# Refining a minibinder against a carboxymuconolactone decarboxylase family protein

The target is a carboxymuconolactone decarboxylase family protein from Bacillota, or possibly one domain of it.

Target sequence: WDDTNVFSEKAKLAFKLAEAITHISKNGVPDKLYDEVRTLFSEEEYTDLVLIINQINMWNRLSISMGNQHLI

Starting binder: SLPDISIDEITDEQLLEFFRLILENPKNVLDILRENQNVVMWALRKGYYNILIQAAIIAAIKALEEDDGDDDDEDLPSVDEVIEELKEMIAQQ

The two are predicted to dock like this:
Amino acid sequence: WDDTNVFSEKAKLAFKLAEAITHISKNGVPDKLYDEVRTLFSEEEYTDLVLIINQINMWNRLSISMGNQHLI
Amino acid sequence: SLPDISIDEITDEQLLEFFRLILENPKNVLDILRENQNVVMWALRKGYYNILIQAAIIAAIKALEEDDGDDDDEDLPSVDEVIEELKEMIAQQ
């Protein structure tokens, strides 16, 4: 995604946020990243992004934790 | 009998149709994800986690920028262009 011109600067920053949230135990969301995201996203927009990212992460973690990827 | 959660047989092409659905209805991404859990769970089981997240994020951003931007904005890719990128990402898995 970072090697293409298809995605806007705003989209690329949101992808970095998604990576940070997905690996949240590593360094959380670093303050620099948060500040950059909030420059382009309002508080409500940021919340919507985080909800979508976490919804997908929750399903992924459920699937892995329960072994669903091996059952079907 | 007890209802089981089962995933219907789904294909990469059906996943791309799903991505088009959220990209064409970008203000409803979270609802569409919830209403199509079979496709979402199938994609996660196929290992398409990163592709799924990126598609959903692009749709969410499109909703924010689509609020009165031109439909062919110079800096915003069309749905067809995003779908082609997502298709290439699937093929490289």
């Amino acid at each position: 995604w970072d090697d293409t011109n298809v995605f806007s600067e705003k989209a690329k920053l949101a992808f970095k946020l998604a990576e940070a949230i997905t690996h949240i135990s590593k360094n959380g969301v670093p303050d620099k990243l948060y500040d950059e995201v909030r420059t382009l996203f309002s508080e409500e927009e940021y919340t919507d992004l985080v909800l979508i990212i976490n919804q997908i992460n929750m399903w992924n973690r459920l699937s892995i934790s329960m072994g669903n990827q091996h059952l079907i | 009998s007890l209802p089981d959660i089962s995933i219907d047989e789904i294909t990469d092409e059906q996943l791309l149709e799903f991505f088009r659905l959220i990209l064409e209805n970008p203000k409803n991404v979270l609802d569409i994800l919830r209403e199509n859990q079979n496709v979402v769970m199938w994609a996660l089981r196929k290992g398409y986690y990163n592709i799924l997240i990126q598609a959903a994020i692009i749709a969410a951003i499109k909703a924010l920028e689509e609020d009165d931007g031109d439909d062919d904005d110079e800096d915003l890719p069309s749905v067809d262009e995003v779908i082609e990128e997502l298709k290439e990402m699937i093929a490289q898995q």

All structures here are computed, and the effect of each mutation is inferred from a model's assessment of the interface, not measured.

## 1. L33T, L52R, I53L and E85D

The starting binder is the first reference. Its L33 touches target I56 and W59, its L52 target I56, its I53 target I53 and I56, and its E85 target F7.

With all four mutated, the variant is far less likely to bind, by the model, which cannot place it reliably. Three of the mutations surround target I56, where a charged arginine or a small, polar threonine probably fits poorly, but none can be singled out.

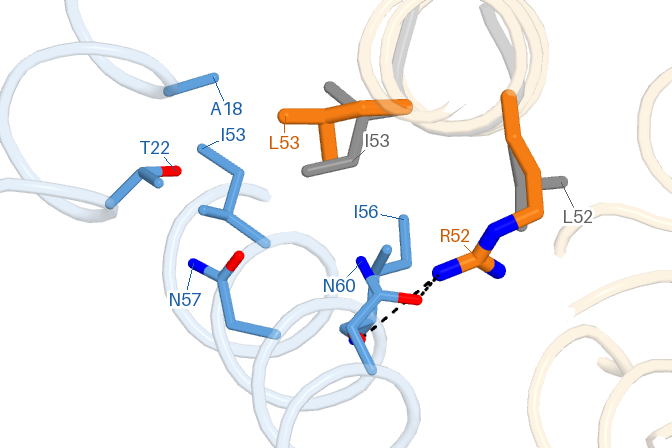
Binder I53L and L52R near target I53, I56 and N57, with old side chains in gray, new ones in orange and target residues in blue. In every panel, a dashed line is a polar contact in that particular model; the description keeps to bonds found in a majority of the models.

## 2. L44F

Leucine 44, in the binder's third helix, rests against target W59 and N60.

Phenylalanine here is predicted to weaken binding. The ring keeps N60 and reaches target I64 but leaves W59. Binder M41 also loses target W59 and S63, and binder V29 loses target I52. A new salt bridge from binder E65 to target K10 does not compensate. The ring may be too bulky to sit where leucine does.

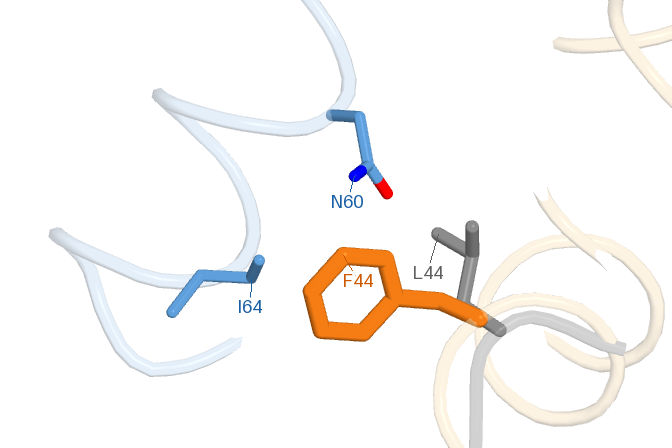
Binder L44F beside target N60 and I64, with the old binder overlaid on the new pose.

## 3. A56E

Alanine 56, in the binder's fourth helix, only grazes target I52 and I56.

The calculation strongly disfavors glutamate, and no dependable complex emerges. A longer, charged side chain would probably crowd the two isoleucines and shed water without finding a polar partner. Even a residue with little contact can be tightly constrained.

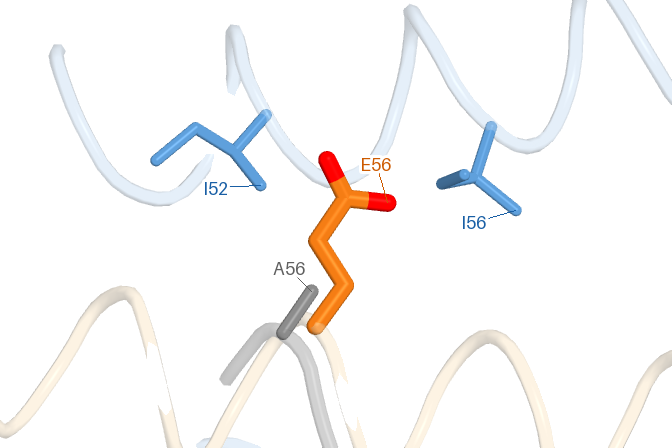
Binder A56E with target I52 and I56.

## 4. A56G and E65K

This variant removes the methyl group of binder A56 and reverses the charge of binder E65, which lies just within reach of target K10.

It is expected to be a weaker binder. G56 grazes only target I52, and K65 has no lasting contact. Binder L30 gains target L51, while binder I61 and E85 lose target K10 and F7, respectively. Glycine may loosen the helix, or the new lysine may repel K10; either could explain the result.

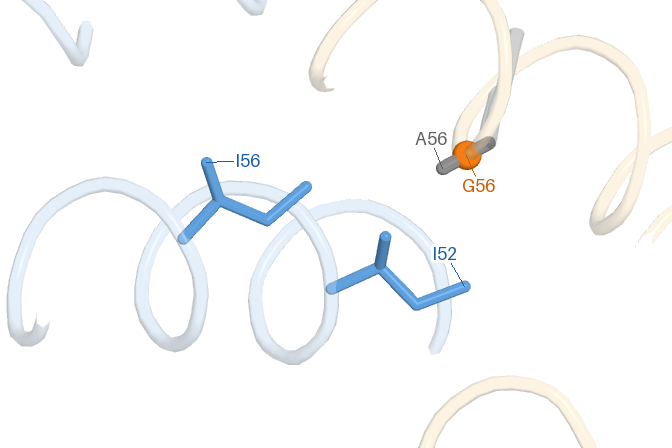
Binder A56G with target I52 and I56.

## 5. E85K

Binder E85, in the fifth helix, leans against target F7.

Lysine leaves predicted binding about the same, and the reference stands. K85 meets target W1 instead, as does binder I58, while binder P77 picks up target F7. Since opposite charges serve about equally, this contact probably owes little to charge.

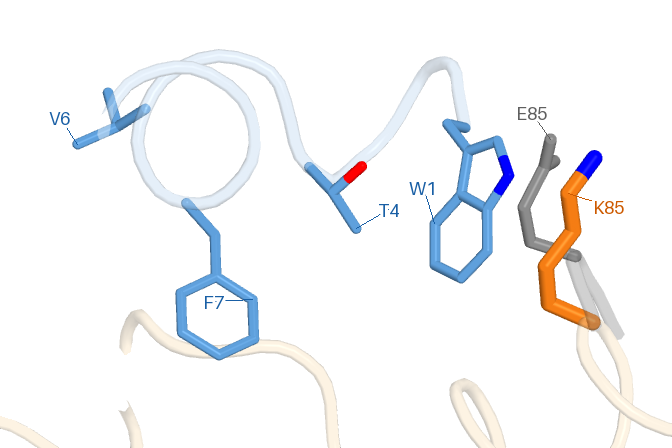
Binder E85K near target W1, V6 and F7.

## 6. I53Y and L64E

Both positions belong to the binder's fourth helix. I53 touches target I53 and I56, and L64 touches target F41 and E45.

The pair is predicted to weaken binding sharply, leaving no trustworthy pose. Tyrosine may be too large for the space beside the isoleucines, while glutamate brings a negative charge toward target E45 and a nonpolar ring. Their effects cannot be separated.

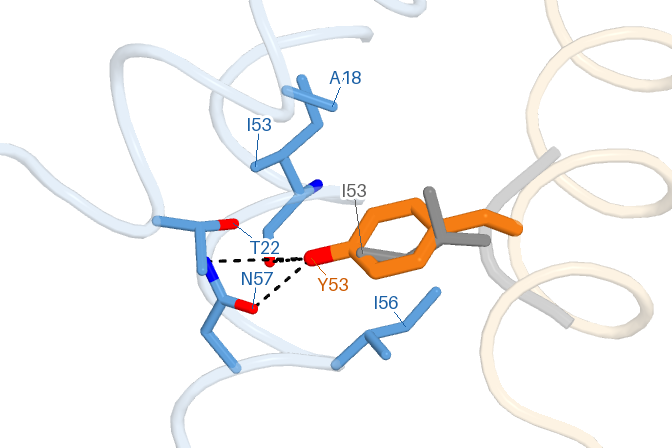
Binder I53Y among target A18, T22, I53, I56 and N57.

## 7. M41S and L64Y

Binder M41 lies across target W59 and S63, and binder L64 meets target F41 and E45.

By the model, this variant is much less likely to bind, and its placement is uncertain. Serine would remove most of a hydrophobic side chain next to W59, and tyrosine might overfill the site at position 64. Either or both could be responsible.

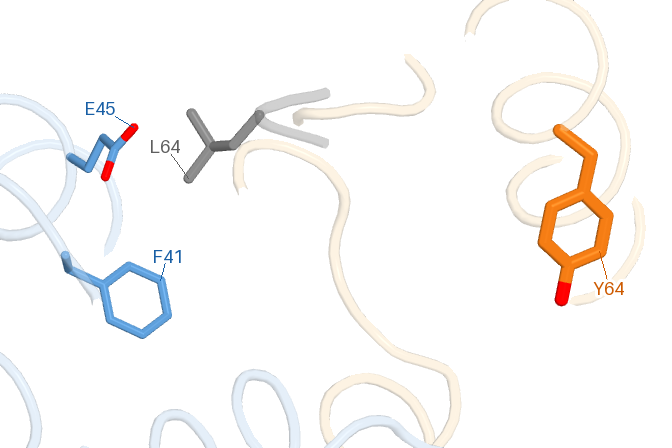
Binder L64Y near target F41 and E45, with the variant overlaid on the earlier design's pose.

## 8. L64I

Here binder L64, next to target F41 and E45, becomes its isomer, with the branch closer to the backbone.

The calculation favors isoleucine, and this variant becomes the reference. I64 touches the same target residues, and binder E85 loses target F7, so the contacts do not explain the gain. A subtly better fit is plausible. Together with the glutamate and tyrosine variants, this suggests a site suited to a medium-sized aliphatic residue.

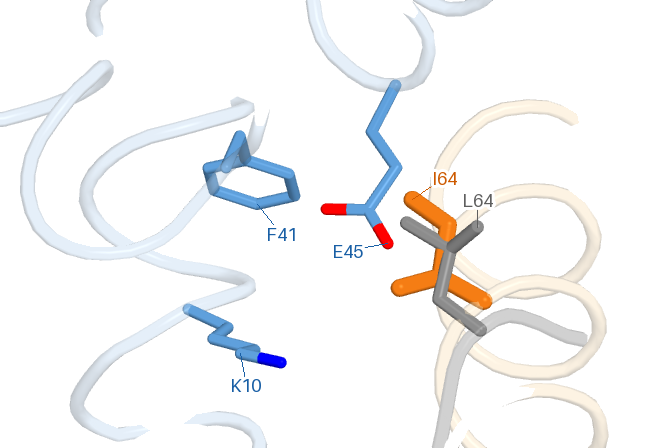
Binder L64I with target K10, F41 and E45.

## 9. L30W and R34K

In the reference's second helix, L30 contacts target L51, I52 and Q55. Binder R34 hydrogen-bonds to target Q55 and lies against target W59.

The variant is expected to bind about as well, so neither mutation is kept. W30 holds the leucine's partners, whereas K34 has no persistent contact. Binder L33 trades target I56 for I52, which binder A56 now also contacts. Position 30 apparently has room for a large ring, and the arginine's hydrogen bond may be dispensable.

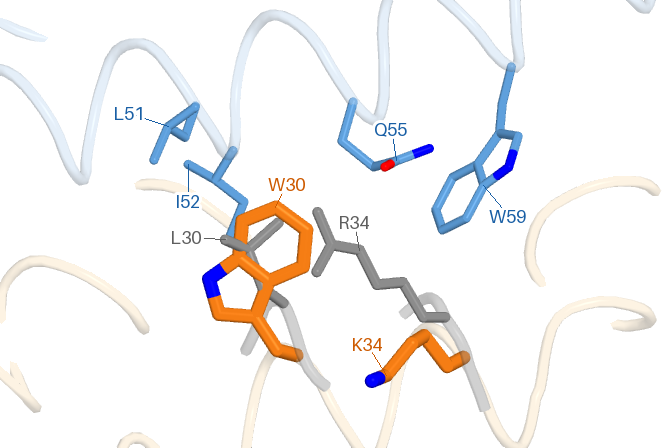
Binder L30W and R34K with target L51, I52, Q55 and W59.

## 10. D73E

Binder D73 sits in an acidic loop and has no regular contact with the target.

Glutamate makes no appreciable difference to predicted binding and is not retained. It also stays clear of the target, as one might expect when the same charge is extended by only a methylene group.

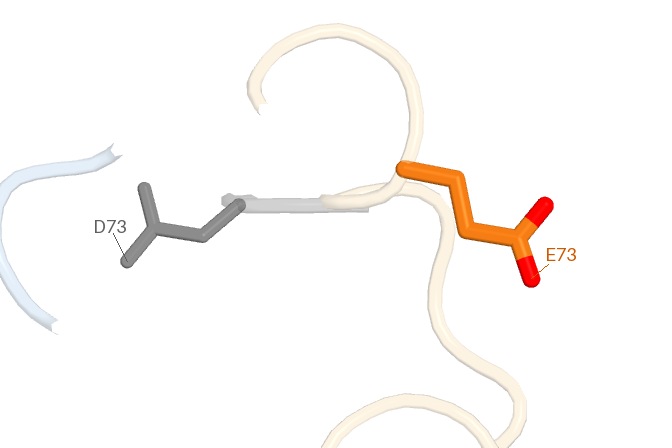
Binder D73E, with the old binder overlaid on the new pose and no target residue near enough to draw.

## 11. L44Y and Q54L

Binder L44 touches target W59 and N60, and binder Q54 touches target F15.

Together these mutations are disfavored by the calculation. The pose shifts: Y44 contacts target I64 in place of the leucine's partners, while L54 reaches target W1, F7 and F15. Binder Q37, I53 and I57 gain target S63, F15 and A18, respectively. However, binder V29 loses target I52, binder L33 loses target W59, and binder R34 loses its hydrogen bond to target Q55.

As with L44F, a ring at position 44 accompanies lost packing around W59. That makes tyrosine the likelier cause, though Q54L is never tested alone.

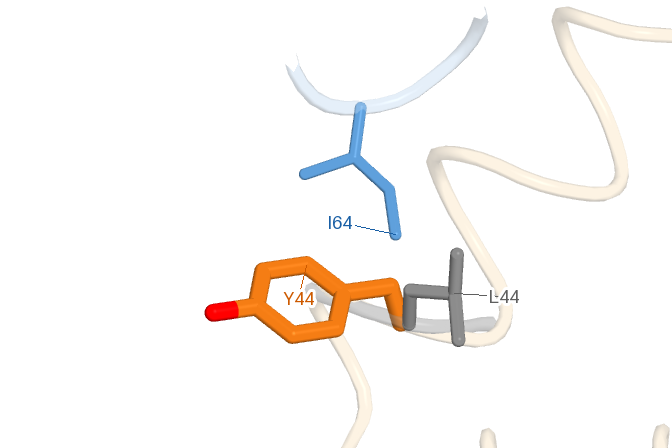
Binder L44Y beside target I64, with the old binder overlaid on the new pose.

## 12. P3A and Y49L

Binder P3, in the N-terminal loop, has no stable target contact. Binder Y49, in the fourth helix, hydrogen-bonds to target T22 and N57 and presses against target I56, N57 and N60.

This variant is expected to be a much stronger binder and becomes the reference, carrying L64I with it. A3 remains off the interface, L49 keeps only target N60, and binder V29 loses target I52.

Fewer contacts do not explain the improvement. Perhaps the tyrosine forms its hydrogen bonds at the cost of crowding or burying polar groups, and the smaller leucine lets the helix settle. Its location makes Y49L the more plausible contributor, but P3A cannot be excluded.

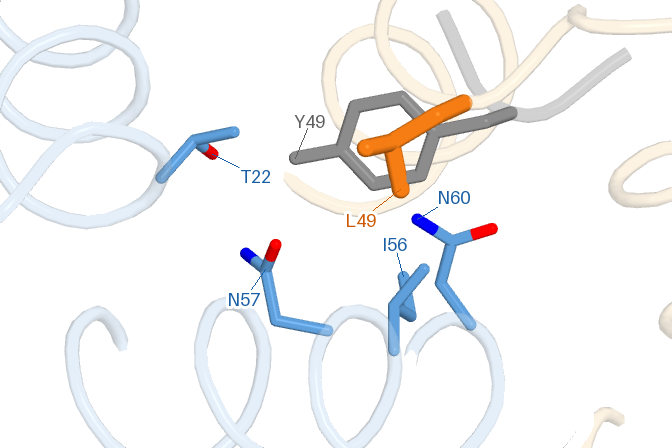
Binder Y49L with target T22, I56, N57 and N60.

## 13. L30S and E65Q

In the reference, L30 lies against target I52 and Q55, and E65 forms a salt bridge with target K10.

The model rates the variant less likely to bind. S30 only brushes Q55, Q65 only brushes K10, and binder R34 loses target W59. Given that tryptophan is tolerated at position 30, that site may need hydrophobic bulk more than an exact shape. The loss of charge at position 65 could also contribute.

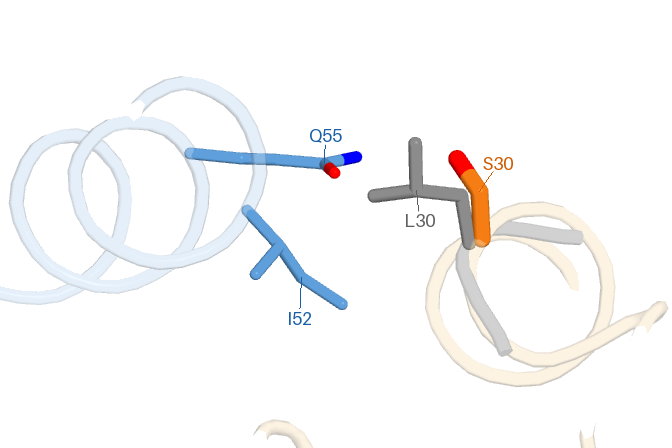
Binder L30S with target I52 and Q55.

## 14. Q37M and V40Y

Both residues face target W59 from the binder's third helix, Q37 touching it lightly and V40 more fully.

The mutations are predicted to weaken binding greatly, and the model finds no convincing arrangement. Replacing a compact valine with tyrosine could obstruct W59, although methionine may share the responsibility.

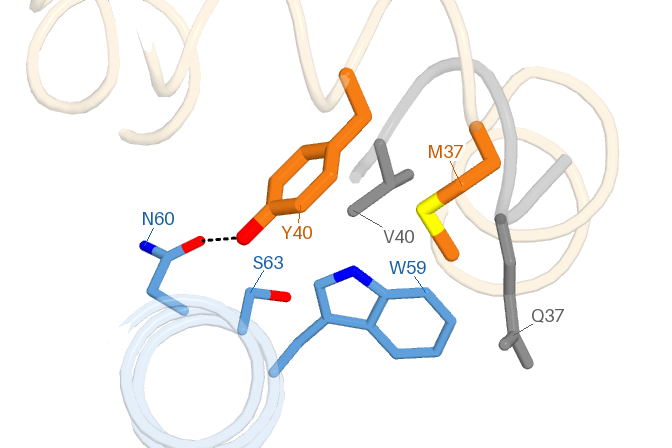
Binder V40Y and Q37M near target W59, N60 and S63.

## 15. W42Y, N50K, K62R and D67E

Binder W42 is in the third helix, and N50, K62 and D67 are in the fourth. None keeps a consistent contact with the target.

The combination is predicted to strengthen binding, and all four mutations join the reference. Only K50 approaches the target, grazing W1 and E19. Attraction between lysine and E19 could help, as could effects on the binder's own helices. The contacts offer little explanation, and no single mutation can be credited.

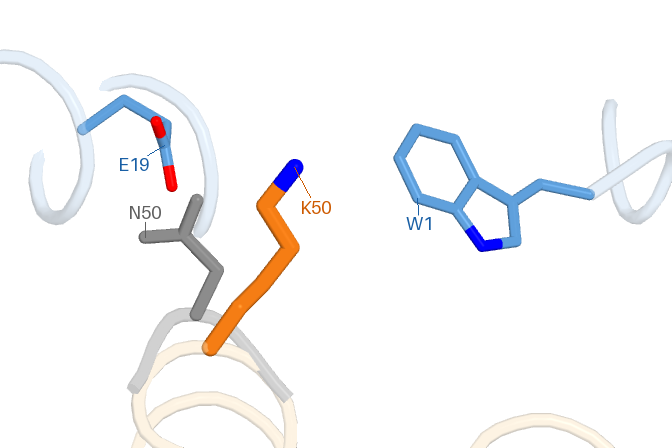
Binder N50K near target W1 and E19.

## 16. I61T

Binder I61, in the fourth helix, nestles against target A11 and F41.

The calculation is essentially indifferent to threonine, so isoleucine stays. T61 keeps both partners, perhaps because it is also branched next to the backbone. Binder L2 gains target W59 and L62, and binder R45 forms a backbone-to-backbone hydrogen bond with target I72. The salt bridge from binder E65 to target K10 disappears, suggesting that it is either inessential or offset by these gains.

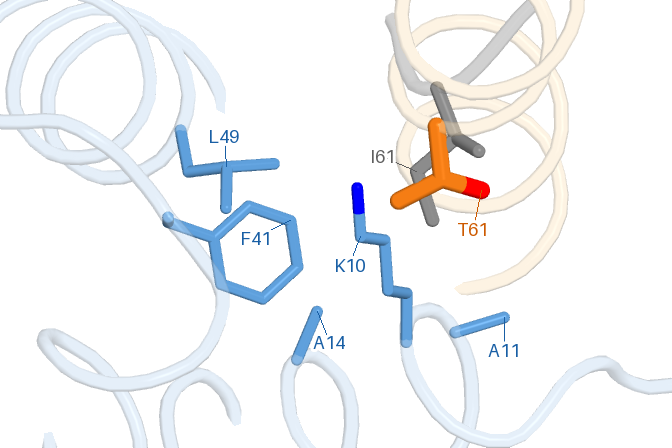
Binder I61T among target K10, A11, A14, F41 and L49.

## 17. R34E

This mutation reverses the charge of binder R34, which hydrogen-bonds to target Q55 and rests on target W59.

The variant is about as likely to bind as the reference, by the model, and is not adopted. E34 merely skims W59. Binder M41 moves from target S63 to W59, and binder R45 loses its packing with target N68. As the lysine variant also suggests, the arginine's interactions seem replaceable.

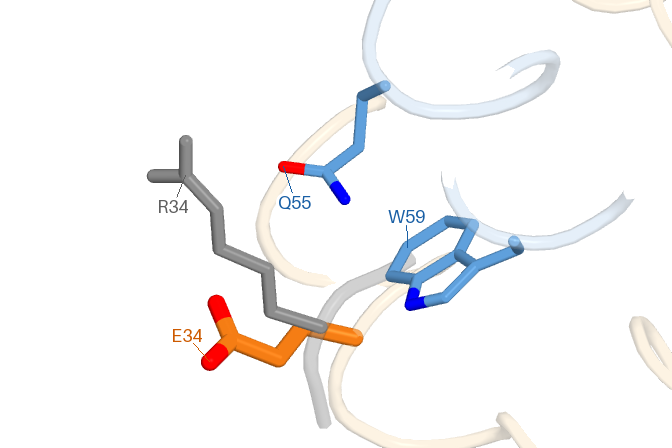
Binder R34E with target Q55 and W59.

## The resulting design

The best design overall is variant 15, which carries P3A, W42Y, Y49L, N50K, K62R, L64I and D67E. It is expected to be a much stronger binder than the starting design, and its interface is predicted with confidence.

Final sequence: SLADISIDEITDEQLLEFFRLILENPKNVLDILRENQNVVMYALRKGYLKILIQAAIIAAIRAIEEEDGDDDDEDLPSVDEVIEELKEMIAQQ

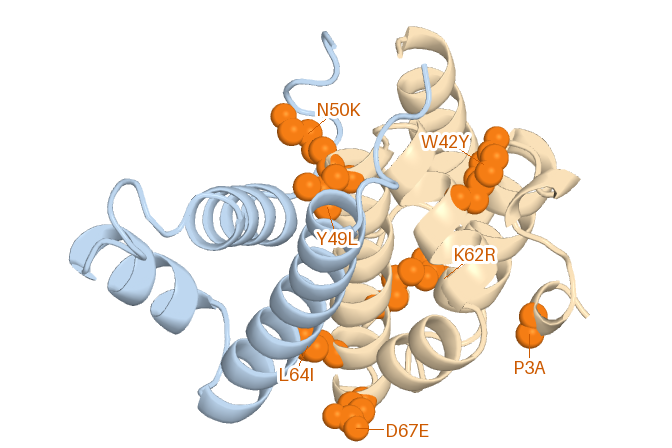
The final complex, with the target in pale blue, the binder in pale orange and side chains that differ from the start as orange spheres.

## What the predictions favor against this target

The predictions favor closely fitting, mostly aliphatic side chains over two largely hydrophobic regions. The first centers on target I52, I56, W59 and N60, covered by binder V29, L30, L33, V40, L44, L49, L52 and I53. Position 30 appears to need hydrophobic bulk and accepts tryptophan. Elsewhere, rings look risky: leucine is preferred at 44, and variants with tyrosine at 40 or 53 fare badly, though each carries another mutation. The largest predicted gain comes with replacing tyrosine by leucine at 49, alongside P3A. Alanine is the best residue tried at binder position 56, where glutamate should be avoided.

The second region includes target F7, A11, A14, F15 and F41, covered by I57, I58, I61 and I64 of the binder's fourth helix. Isoleucine is favored at 64, where variants containing glutamate or tyrosine do poorly. Position 61 also tolerates threonine.

Polar contacts appear more negotiable. Binder positions 34 and 85 accept either charge. Glutamate at 65 is worth keeping near target K10, although its salt bridge is not clearly required, and lysine at 50 near target E19 belongs to a favored set of peripheral mutations. Overall, the calculation favors preserving the packing around target I56 and W59, keeping charge and excess bulk out of it, over simply adding hydrogen bonds or contacts.